The target was a eukaryotic K Homology domain-containing protein.

Target sequence: MEIVENNQEQIKNNQQENLEIEDQKVNKDFDGEGFEENQDTNIVLEKIDQFSKNIEISQQEENKKKYELRRIPIPPHRMTPLRNSWEKIVTTIVENLKLQIRMNTKRKSIEIKTSDFTEENNAISRATDFLKAFCLGFELNDAVALLRLDDLYIETFEIKDVKNLHGDHLSRCIGRISGEKGKTKFAIENATRTRICLADQKVHLLGSYANIKQARDAICALILGSPPGKVYSSLRYISKRYTEKF

Starting nanobody, numbered sequentially along the chain: QVQLVESGGGLVQAGGSLRLSCAASERSSSIFGMGWFRQAPGKEREFVAAILWLIGSTDYADSVKGRFTISRDNNKNTISLQMNSLKPEDTAVYYCAAMLGLWRPDLRDGYDHWGQGTQVTVSS

Folding the sequences together gives this model.
Amino acid sequence: MEIVENNQEQIKNNQQENLEIEDQKVNKDFDGEGFEENQDTNIVLEKIDQFSKNIEISQQEENKKKYELRRIPIPPHRMTPLRNSWEKIVTTIVENLKLQIRMNTKRKSIEIKTSDFTEENNAISRATDFLKAFCLGFELNDAVALLRLDDLYIETFEIKDVKNLHGDHLSRCIGRISGEKGKTKFAIENATRTRICLADQKVHLLGSYANIKQARDAICALILGSPPGKVYSSLRYISKRYTEKF
Amino acid sequence: QVQLVESGGGLVQAGGSLRLSCAASERSSSIFGMGWFRQAPGKEREFVAAILWLIGSTDYADSVKGRFTISRDNNKNTISLQMNSLKPEDTAVYYCAAMLGLWRPDLRDGYDHWGQGTQVTVSS
Repeated sequence: MEIVENNQEQIKNNQQENLEIEDQKVNKDFDGEGFEENQDTNIVLEKIDQFSKNIEISQQEENKKKYELRRIPIPPHRMTPLRNSWEKIVTTIVENLKLQIRMNTKRKSIEIKTSDFTEENNAISRATDFLKAFCLGFELNDAVALLRLDDLYIETFEIKDVKNLHGDHLSRCIGRISGEKGKTKFAIENATRTRICLADQKVHLLGSYANIKQARDAICALILGSPPGKVYSSLRYISKRYTEKF
Repeated sequence: QVQLVESGGGLVQAGGSLRLSCAASERSSSIFGMGWFRQAPGKEREFVAAILWLIGSTDYADSVKGRFTISRDNNKNTISLQMNSLKPEDTAVYYCAAMLGLWRPDLRDGYDHWGQGTQVTVSS
């Protein structure tokens, strides 16, 4: 309760502070990746080494408290779905990641910022991935997996990079990937434990790295004209192995 | 392994109410969603209700929509099923189930872990 109230107040204040500082702060603060040195505790017992490592640890902790801001553009065709889901999205981001979030209707973007209560170092990156997935066209229930589960990624490829298709041929290809009433798409998703979003000429895949590769191979086979029965046989085999491993 | 323990079953007259609970025995950081299924004698197990852990989205079978309510308690790794306006047709063994990871496109399939079940009997 108290945390939510503080975040709402900070969101209002941040609307007044969203200036040029955001772009230049990112450039100055992104210098290197964190590296942990505390794993050599026995070496730290020497006076000079211990003093040097204590200084580095303090500086790293202060740098991890820096405020971060991210801006996620909203495609025009996703604006209405976003508004319909906005309250759920805000509640999820604020309560689970302790971030500040707002919709900038003038810039047509979602803006997120770390707060004083943000504890997880990767909170803003997770939120960014979640929001980008929603904006790509994934359902909210699917995109939220990026906030909950580890080792999930989104991979995008274009149909034209697999086979150069135009007009009616492209439309039929998209229809083959989906199948009657979406059944082919659902079969791939179930067998590979992924989610597939078809948008225009692009295929977006959500899942683990290995699972995405399997889904990508199945979709590419369909694009290249492999018989659906051969693809279904491969999908059936993958599904059986996955079920047996759990 | 995640272990699921159901409670709250029993005998109730038609029109009455029961509240089922299910507790997960492990840390639930890998649990994506939880749900309730039921199986009457001589019938196949059927979906009743489900809830996504993080965002709270729910789904209900048509036969229970409006009468049953699924809820979660994030602090105790539990879900509950409030069953109102019970009918003799609701008589079944009710199973709690958990989904680990991103298995299926909807909330009605892909459950990996199951409880032992709790009997609900609705007398006329």

All structures and binding outcomes described here were computed predictions, not measurements.

Step 1. Provided p.Arg104Thr was present, the binder's predicted hold on the target tightened, and this variant became the current lead. At this CDR3 position, both residues rested against target Asn190 and made a backbone hydrogen bond to target Arg195. Those unchanged contacts did not explain the gain, though removing a positive charge near a target arginine may have helped.

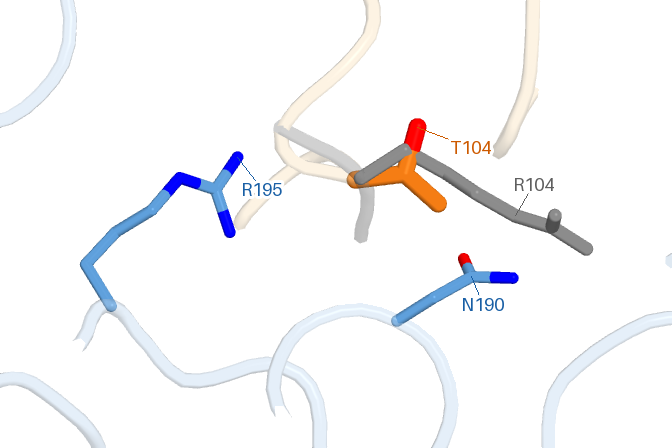
The p.Arg104Thr site with target Asn190 and Arg195, showing the old side chain in gray, the new one in orange and target residues in blue. In every panel, a dashed line is a polar contact in that particular model; the text follows the consensus of the predictions, so the two can differ.

Step 2. The replacement p.Ser30Leu greatly weakened predicted binding and was discarded. The CDR1 serine had only grazed target Arg148, and the leucine variant could not be placed reliably on the target. Perhaps the loop needed a small or polar residue here, but no contacts were available to support that idea.

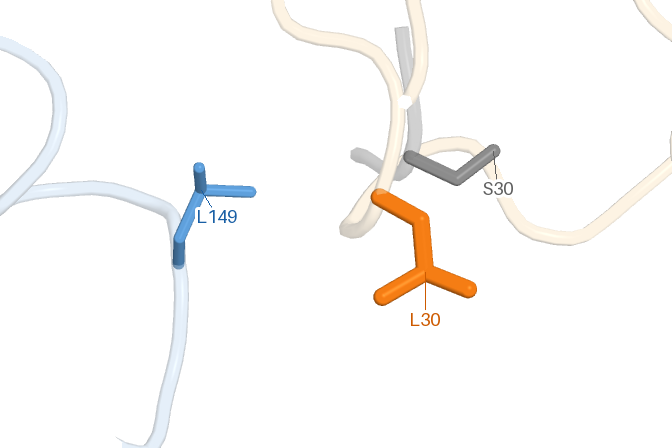
The p.Ser30Leu site with target Leu149.

Step 3. Here was the deal with p.Ser28Thr: modelled binding was about the same, so the current lead stayed. Either CDR1 residue made a backbone hydrogen bond to target Arg148. A bond of that kind can be indifferent to an extra methyl group on the side chain.

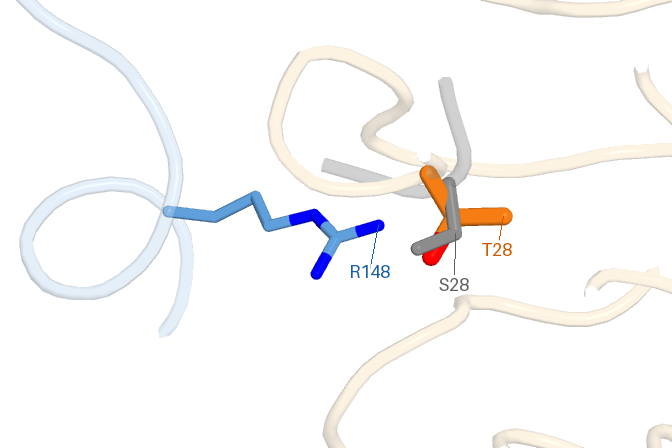
The p.Ser28Thr site with target Arg148.

Step 4. Given p.Ser57Tyr, expected binding was diminished, and serine was retained. Its hydrogen bond from CDR2 to target Asn141 gave way to simple packing by tyrosine, while binder Leu54 lost touch with target Leu147. The bulky ring was apparently a poor substitute for a small, well-placed hydroxyl.

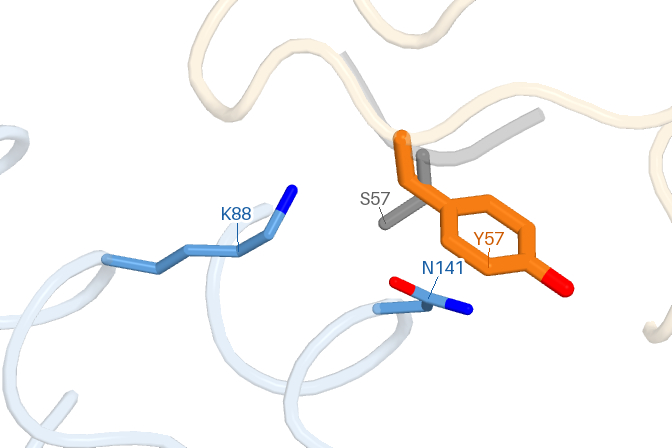
The p.Ser57Tyr site with target Lys88 and Asn141.

Step 5. The computed outcome of p.Leu54Ile + p.Met99Ser was a more stable complex, and the pair entered the current lead. In CDR2, isoleucine kept leucine's contacts with target Asn96, Val144 and Leu147, gave up target Arg148, and added a backbone hydrogen bond to Asn96. Binder position 99, in CDR3, had no consistent target contact before or after. Isoleucine's branching may have suited this partly hydrophobic helical surface, but neither replacement could be credited alone.

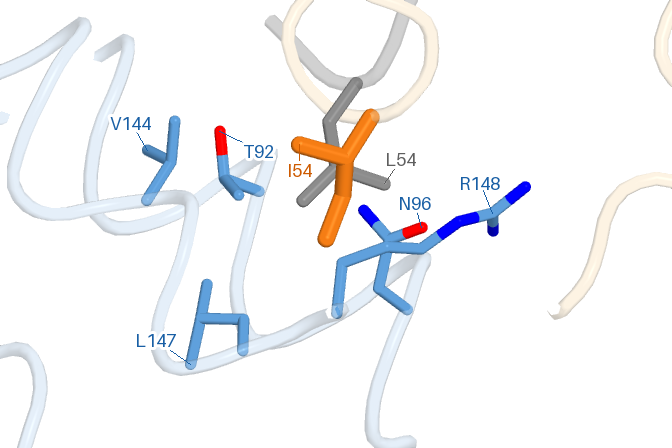
The p.Leu54Ile site with target Thr92, Asn96, Val144, Leu147 and Arg148.

Step 6. Applied to this binder, p.Gly110Asn yielded predicted binding about equal to the current lead's and was not adopted. Asparagine in CDR3 lay against target Arg193, which glycine had merely brushed. That added contact seemed to bring little by itself.

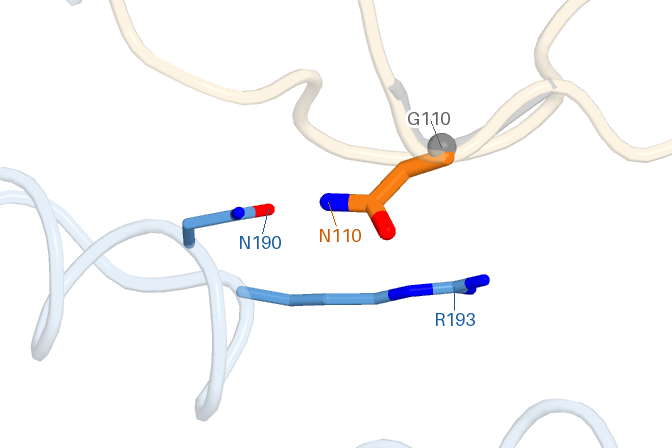
The p.Gly110Asn site with target Asn190 and Arg193, the old binder overlaid on the new pose.

Step 7. With p.Asp112Arg present, the modelled hold loosened, so aspartate remained. This CDR3 aspartate had been in marginal contact with target Arg193, and arginine brought a like charge close to it. Repulsion probably outweighed the new packing of binder Arg112 on target Phe246 and of binder Ile54 on target Arg148.

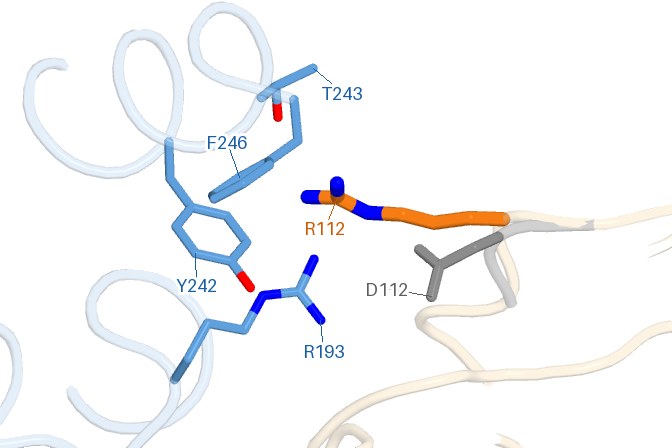
The p.Asp112Arg site with target Arg193, Tyr242, Thr243 and Phe246, the old binder overlaid on the new pose.

Step 8. The pair p.Gly101Ser + p.Pro105Val sharply weakened predicted binding and was dropped. In CDR3, Gly101 had skimmed target Leu149, and Pro105 had sat against target Phe186 and Arg195. The variant had no dependable bound arrangement. Glycine permits unusual backbone angles and proline restricts the backbone, so either replacement could have disturbed the loop's shape.

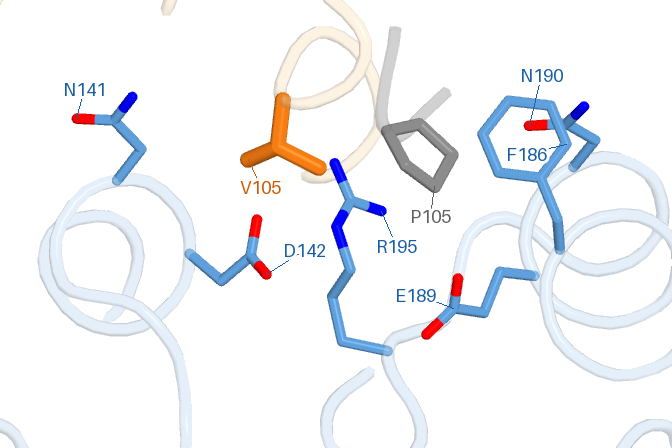
The p.Pro105Val site with target Phe186, Glu189, Asn190 and Arg195, the variant overlaid on the earlier design's pose.

Step 9. As for p.Phe32Trp + p.Pro105Val, this variant was predicted to bind far worse and was set aside. Tryptophan in CDR1 preserved phenylalanine's contacts with target Val144, Ala145 and Leu149. Valine kept proline's partners, adding target Glu189 and a backbone hydrogen bond to target Asn190. Binder Ile54 reached target Arg148 but lost its hydrogen bond to target Asn96. These contacts hardly explained so large a decline. Valine had now appeared in two poorly performing pairs, which cast suspicion on it without isolating its effect.

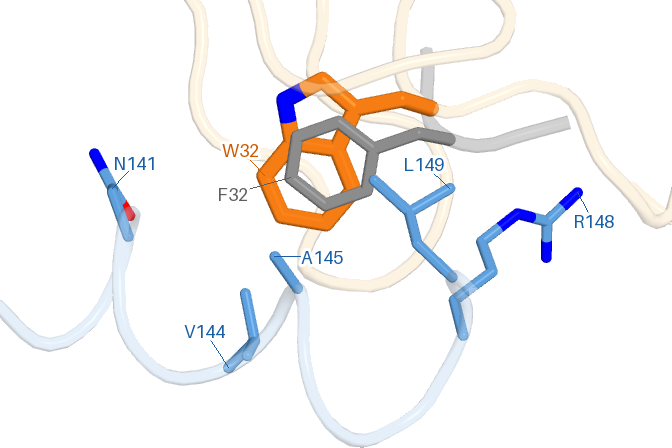
The p.Phe32Trp site with target Val144, Ala145 and Leu149.

Step 10. Given p.Phe32Tyr + p.Ser57Gln, the model expected reduced binding, and the current lead stood. Tyrosine left target Val144 and hydrogen-bonded to the backbone of target Asn141, while glutamine merely leaned on Asn141 where serine had made a hydrogen bond. Binder Ile54 again traded its bond to target Asn96 for contact with target Arg148. Either replacement could have been responsible.

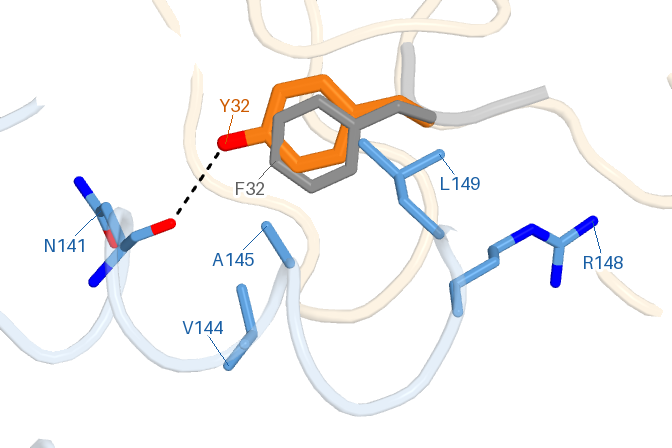
The p.Phe32Tyr site with target Asn141, Val144, Ala145 and Leu149.

Step 11. The predicted outcome of p.Phe32Tyr alone was a stabilized complex, which became the current lead. The ring stayed on target Ala145 and Leu149 but left Val144, and binder Trp53 lost target Arg148. In CDR3, however, Asp106 gained packing and a backbone hydrogen bond with target Asn190, so the benefit may have been indirect. This result pointed to glutamine as the likely liability in step 10.

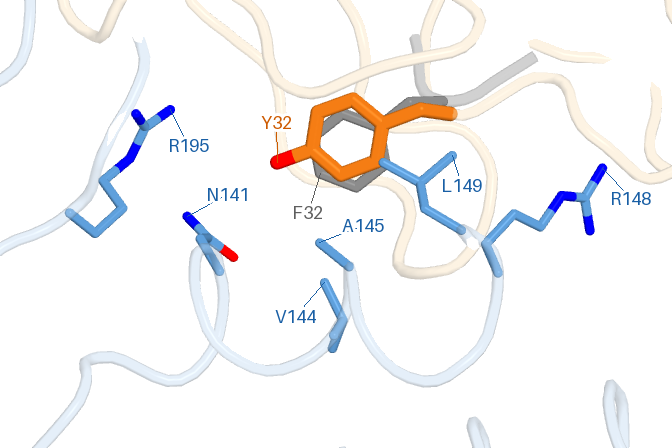
The p.Phe32Tyr site with target Asn141, Val144, Ala145, Arg148, Leu149 and Arg195.

Step 12. Applied to the tyrosine-bearing binder, p.Gly110Asn yielded a looser predicted complex and was left out. Asparagine again settled against target Arg193, and binder Tyr32 gained a hydrogen bond to the backbone of target Asn141. Binder Asp106, though, lost its hold on target Asn190, which may have cost more than was gained.

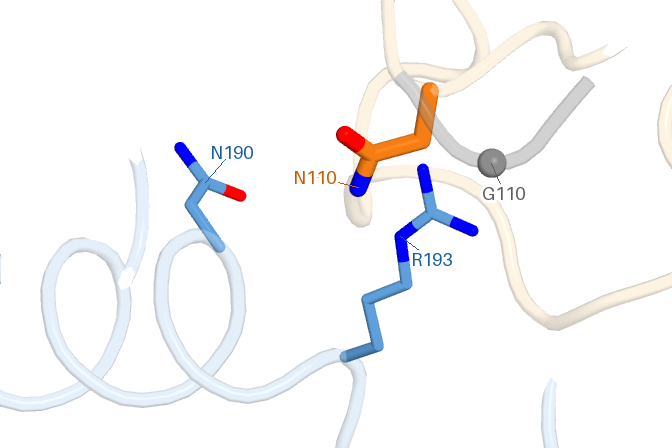
The p.Gly110Asn site with target Asn190 and Arg193.

Step 13. Provided p.Arg108Pro + p.Gly110Asn were present together, the computed hold tightened, and both joined the current lead. Besides lying against target Arg193, Asn110 now made a backbone hydrogen bond to it and bonded to the backbone of target Asn190. Hydrogen bonds also formed from binder Ser99 to target Arg193 and from binder Tyr32 to the backbone of target Asn141, and binder Trp53 regained target Arg148. In exchange, binder Ile54 lost its bond to target Asn96, while binder Ile55 and Thr104 lost packing on target Val144 and Asn190, respectively.

Neither residue at CDR3 position 108 engaged the target consistently, yet comparison with step 12 showed that this replacement made the difference. Proline may have stiffened the loop in a shape that oriented the asparagine, or removing a positive charge may have helped.

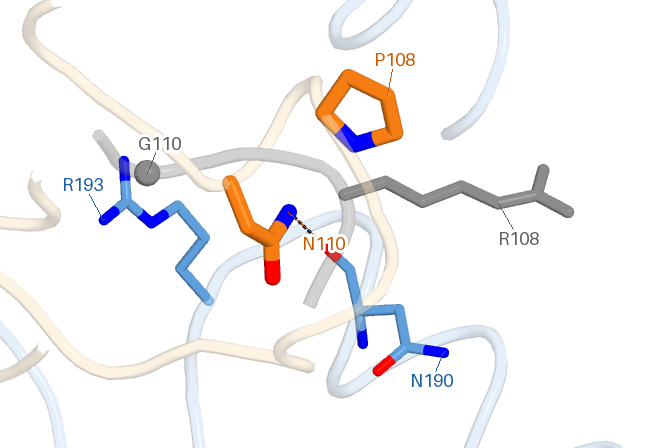
The p.Arg108Pro + p.Gly110Asn sites with target Asn190 and Arg193.

Step 14. The reversion p.Tyr32Phe improved predicted binding and was carried forward. Without the hydroxyl, the bond to target Asn141 disappeared, but the ring now reached target Val144 and Arg148 as well as Ala145 and Leu149. Binder Leu52 gained target Val144 and binder Leu102 gained target Ala145, although binder Ile54 lost target Arg148. Broader hydrophobic contact seemed to win here. Since tyrosine had been preferred earlier, the better ring probably depended on the accompanying CDR3.

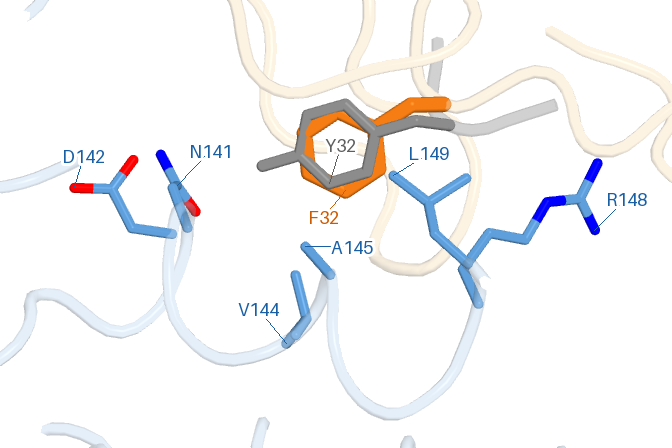
The p.Tyr32Phe site with target Asn141, Val144, Ala145, Arg148 and Leu149.

Step 15. Here was how p.Ile55Gln fared: it was modelled to bind worse, so isoleucine stayed. That CDR2 side chain had nestled among target Lys88, Thr92, Leu140, Asn141 and Val144. Glutamine hydrogen-bonded to Thr92 but packed only against Leu140 and Val144. Binder Phe32 also lost target Arg148, and binder Leu52 lost target Val144. The polar bond apparently did not repay the lost nonpolar contact.

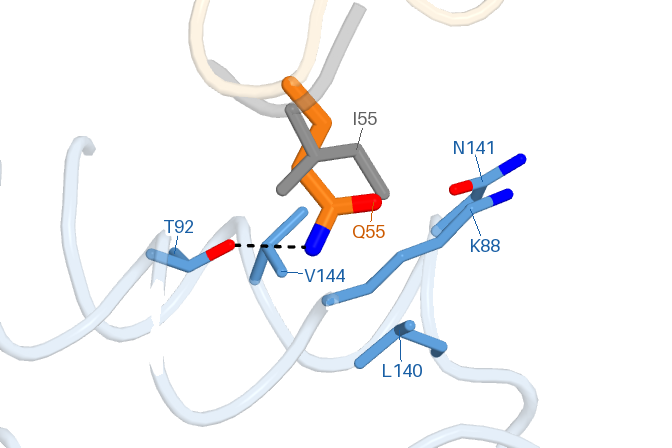
The p.Ile55Gln site with target Lys88, Thr92, Leu140, Asn141 and Val144.

Step 16. Given p.Leu100Ile, expected binding was essentially unaltered, and leucine was kept. Both CDR3 side chains made only glancing contact with target Leu149 and Arg193, so their different branching presumably mattered little.

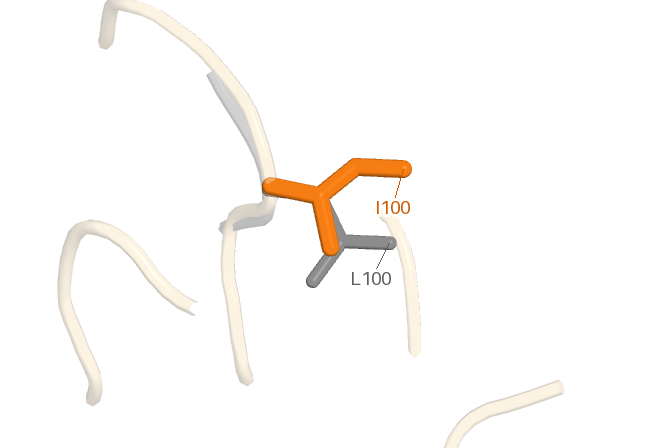
The p.Leu100Ile site, with no target residue near enough to be drawn.

Step 17. The computed outcome of p.Ser57Asp was a complex of about unchanged stability, and the current lead was retained. Aspartate kept the hydrogen bond to target Asn141, packed against it and formed a salt bridge with target Lys88, while binder Leu52 lost target Val144. That loss, or the cost of stripping water from charged groups, may have offset the salt bridge.

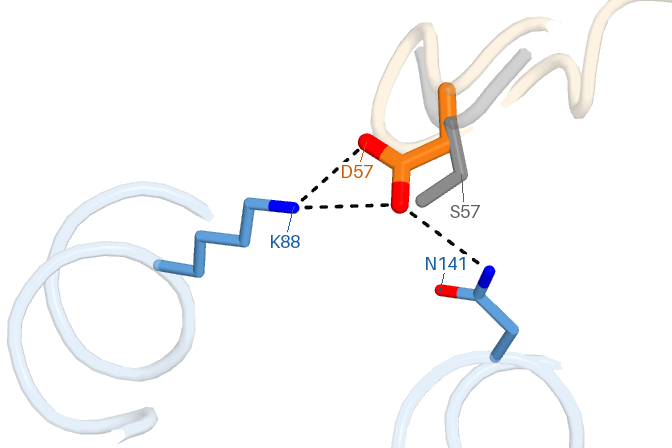
The p.Ser57Asp site with target Lys88 and Asn141.

The best design overall came from step 14 and carried p.Leu54Ile + p.Met99Ser + p.Arg104Thr + p.Arg108Pro + p.Gly110Asn. It was predicted to bind far better than the starting nanobody, with a confidently modelled interface.

Final sequence: QVQLVESGGGLVQAGGSLRLSCAASERSSSIFGMGWFRQAPGKEREFVAAILWIIGSTDYADSVKGRFTISRDNNKNTISLQMNSLKPEDTAVYYCAASLGLWTPDLPDNYDHWGQGTQVTVSS

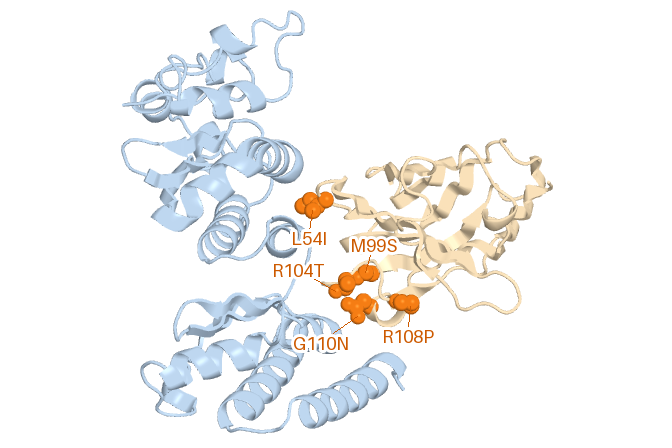
The whole final complex, with the target in pale blue, the binder in pale orange and side chains that differ from the start as orange spheres.

The predictions favored a binder that covered the target's helical surface around Val144 with hydrophobic side chains, chiefly Phe32, Leu52, Ile54 and Ile55. Binder position 32 suited phenylalanine or tyrosine according to context, with phenylalanine preferred alongside the final CDR3. Binder position 57 suited a short hydrogen-bonding partner for target Asn141, either serine or aspartate. Binder Ile31 and Trp53 held target Arg148.

In CDR3, the predictions favored neutral polar or acidic residues facing target Asn190 and Arg193. Binder Ser99, Thr104 and Asn110 supplied hydrogen bonds there, with Asn110 helpful only in the company of Pro108, and Asp112 ended in a salt bridge with target Arg193. Binder Leu102 and Leu107 added packing, and Trp103 made a backbone hydrogen bond to target Arg195.

The predictions disfavored arginine at binder positions 104 and 112, leucine at 30, glutamine at 55, and tyrosine or probably glutamine at 57. Binder Trp32, Ser101 and Val105 also warranted caution, although each was seen only as part of a pair.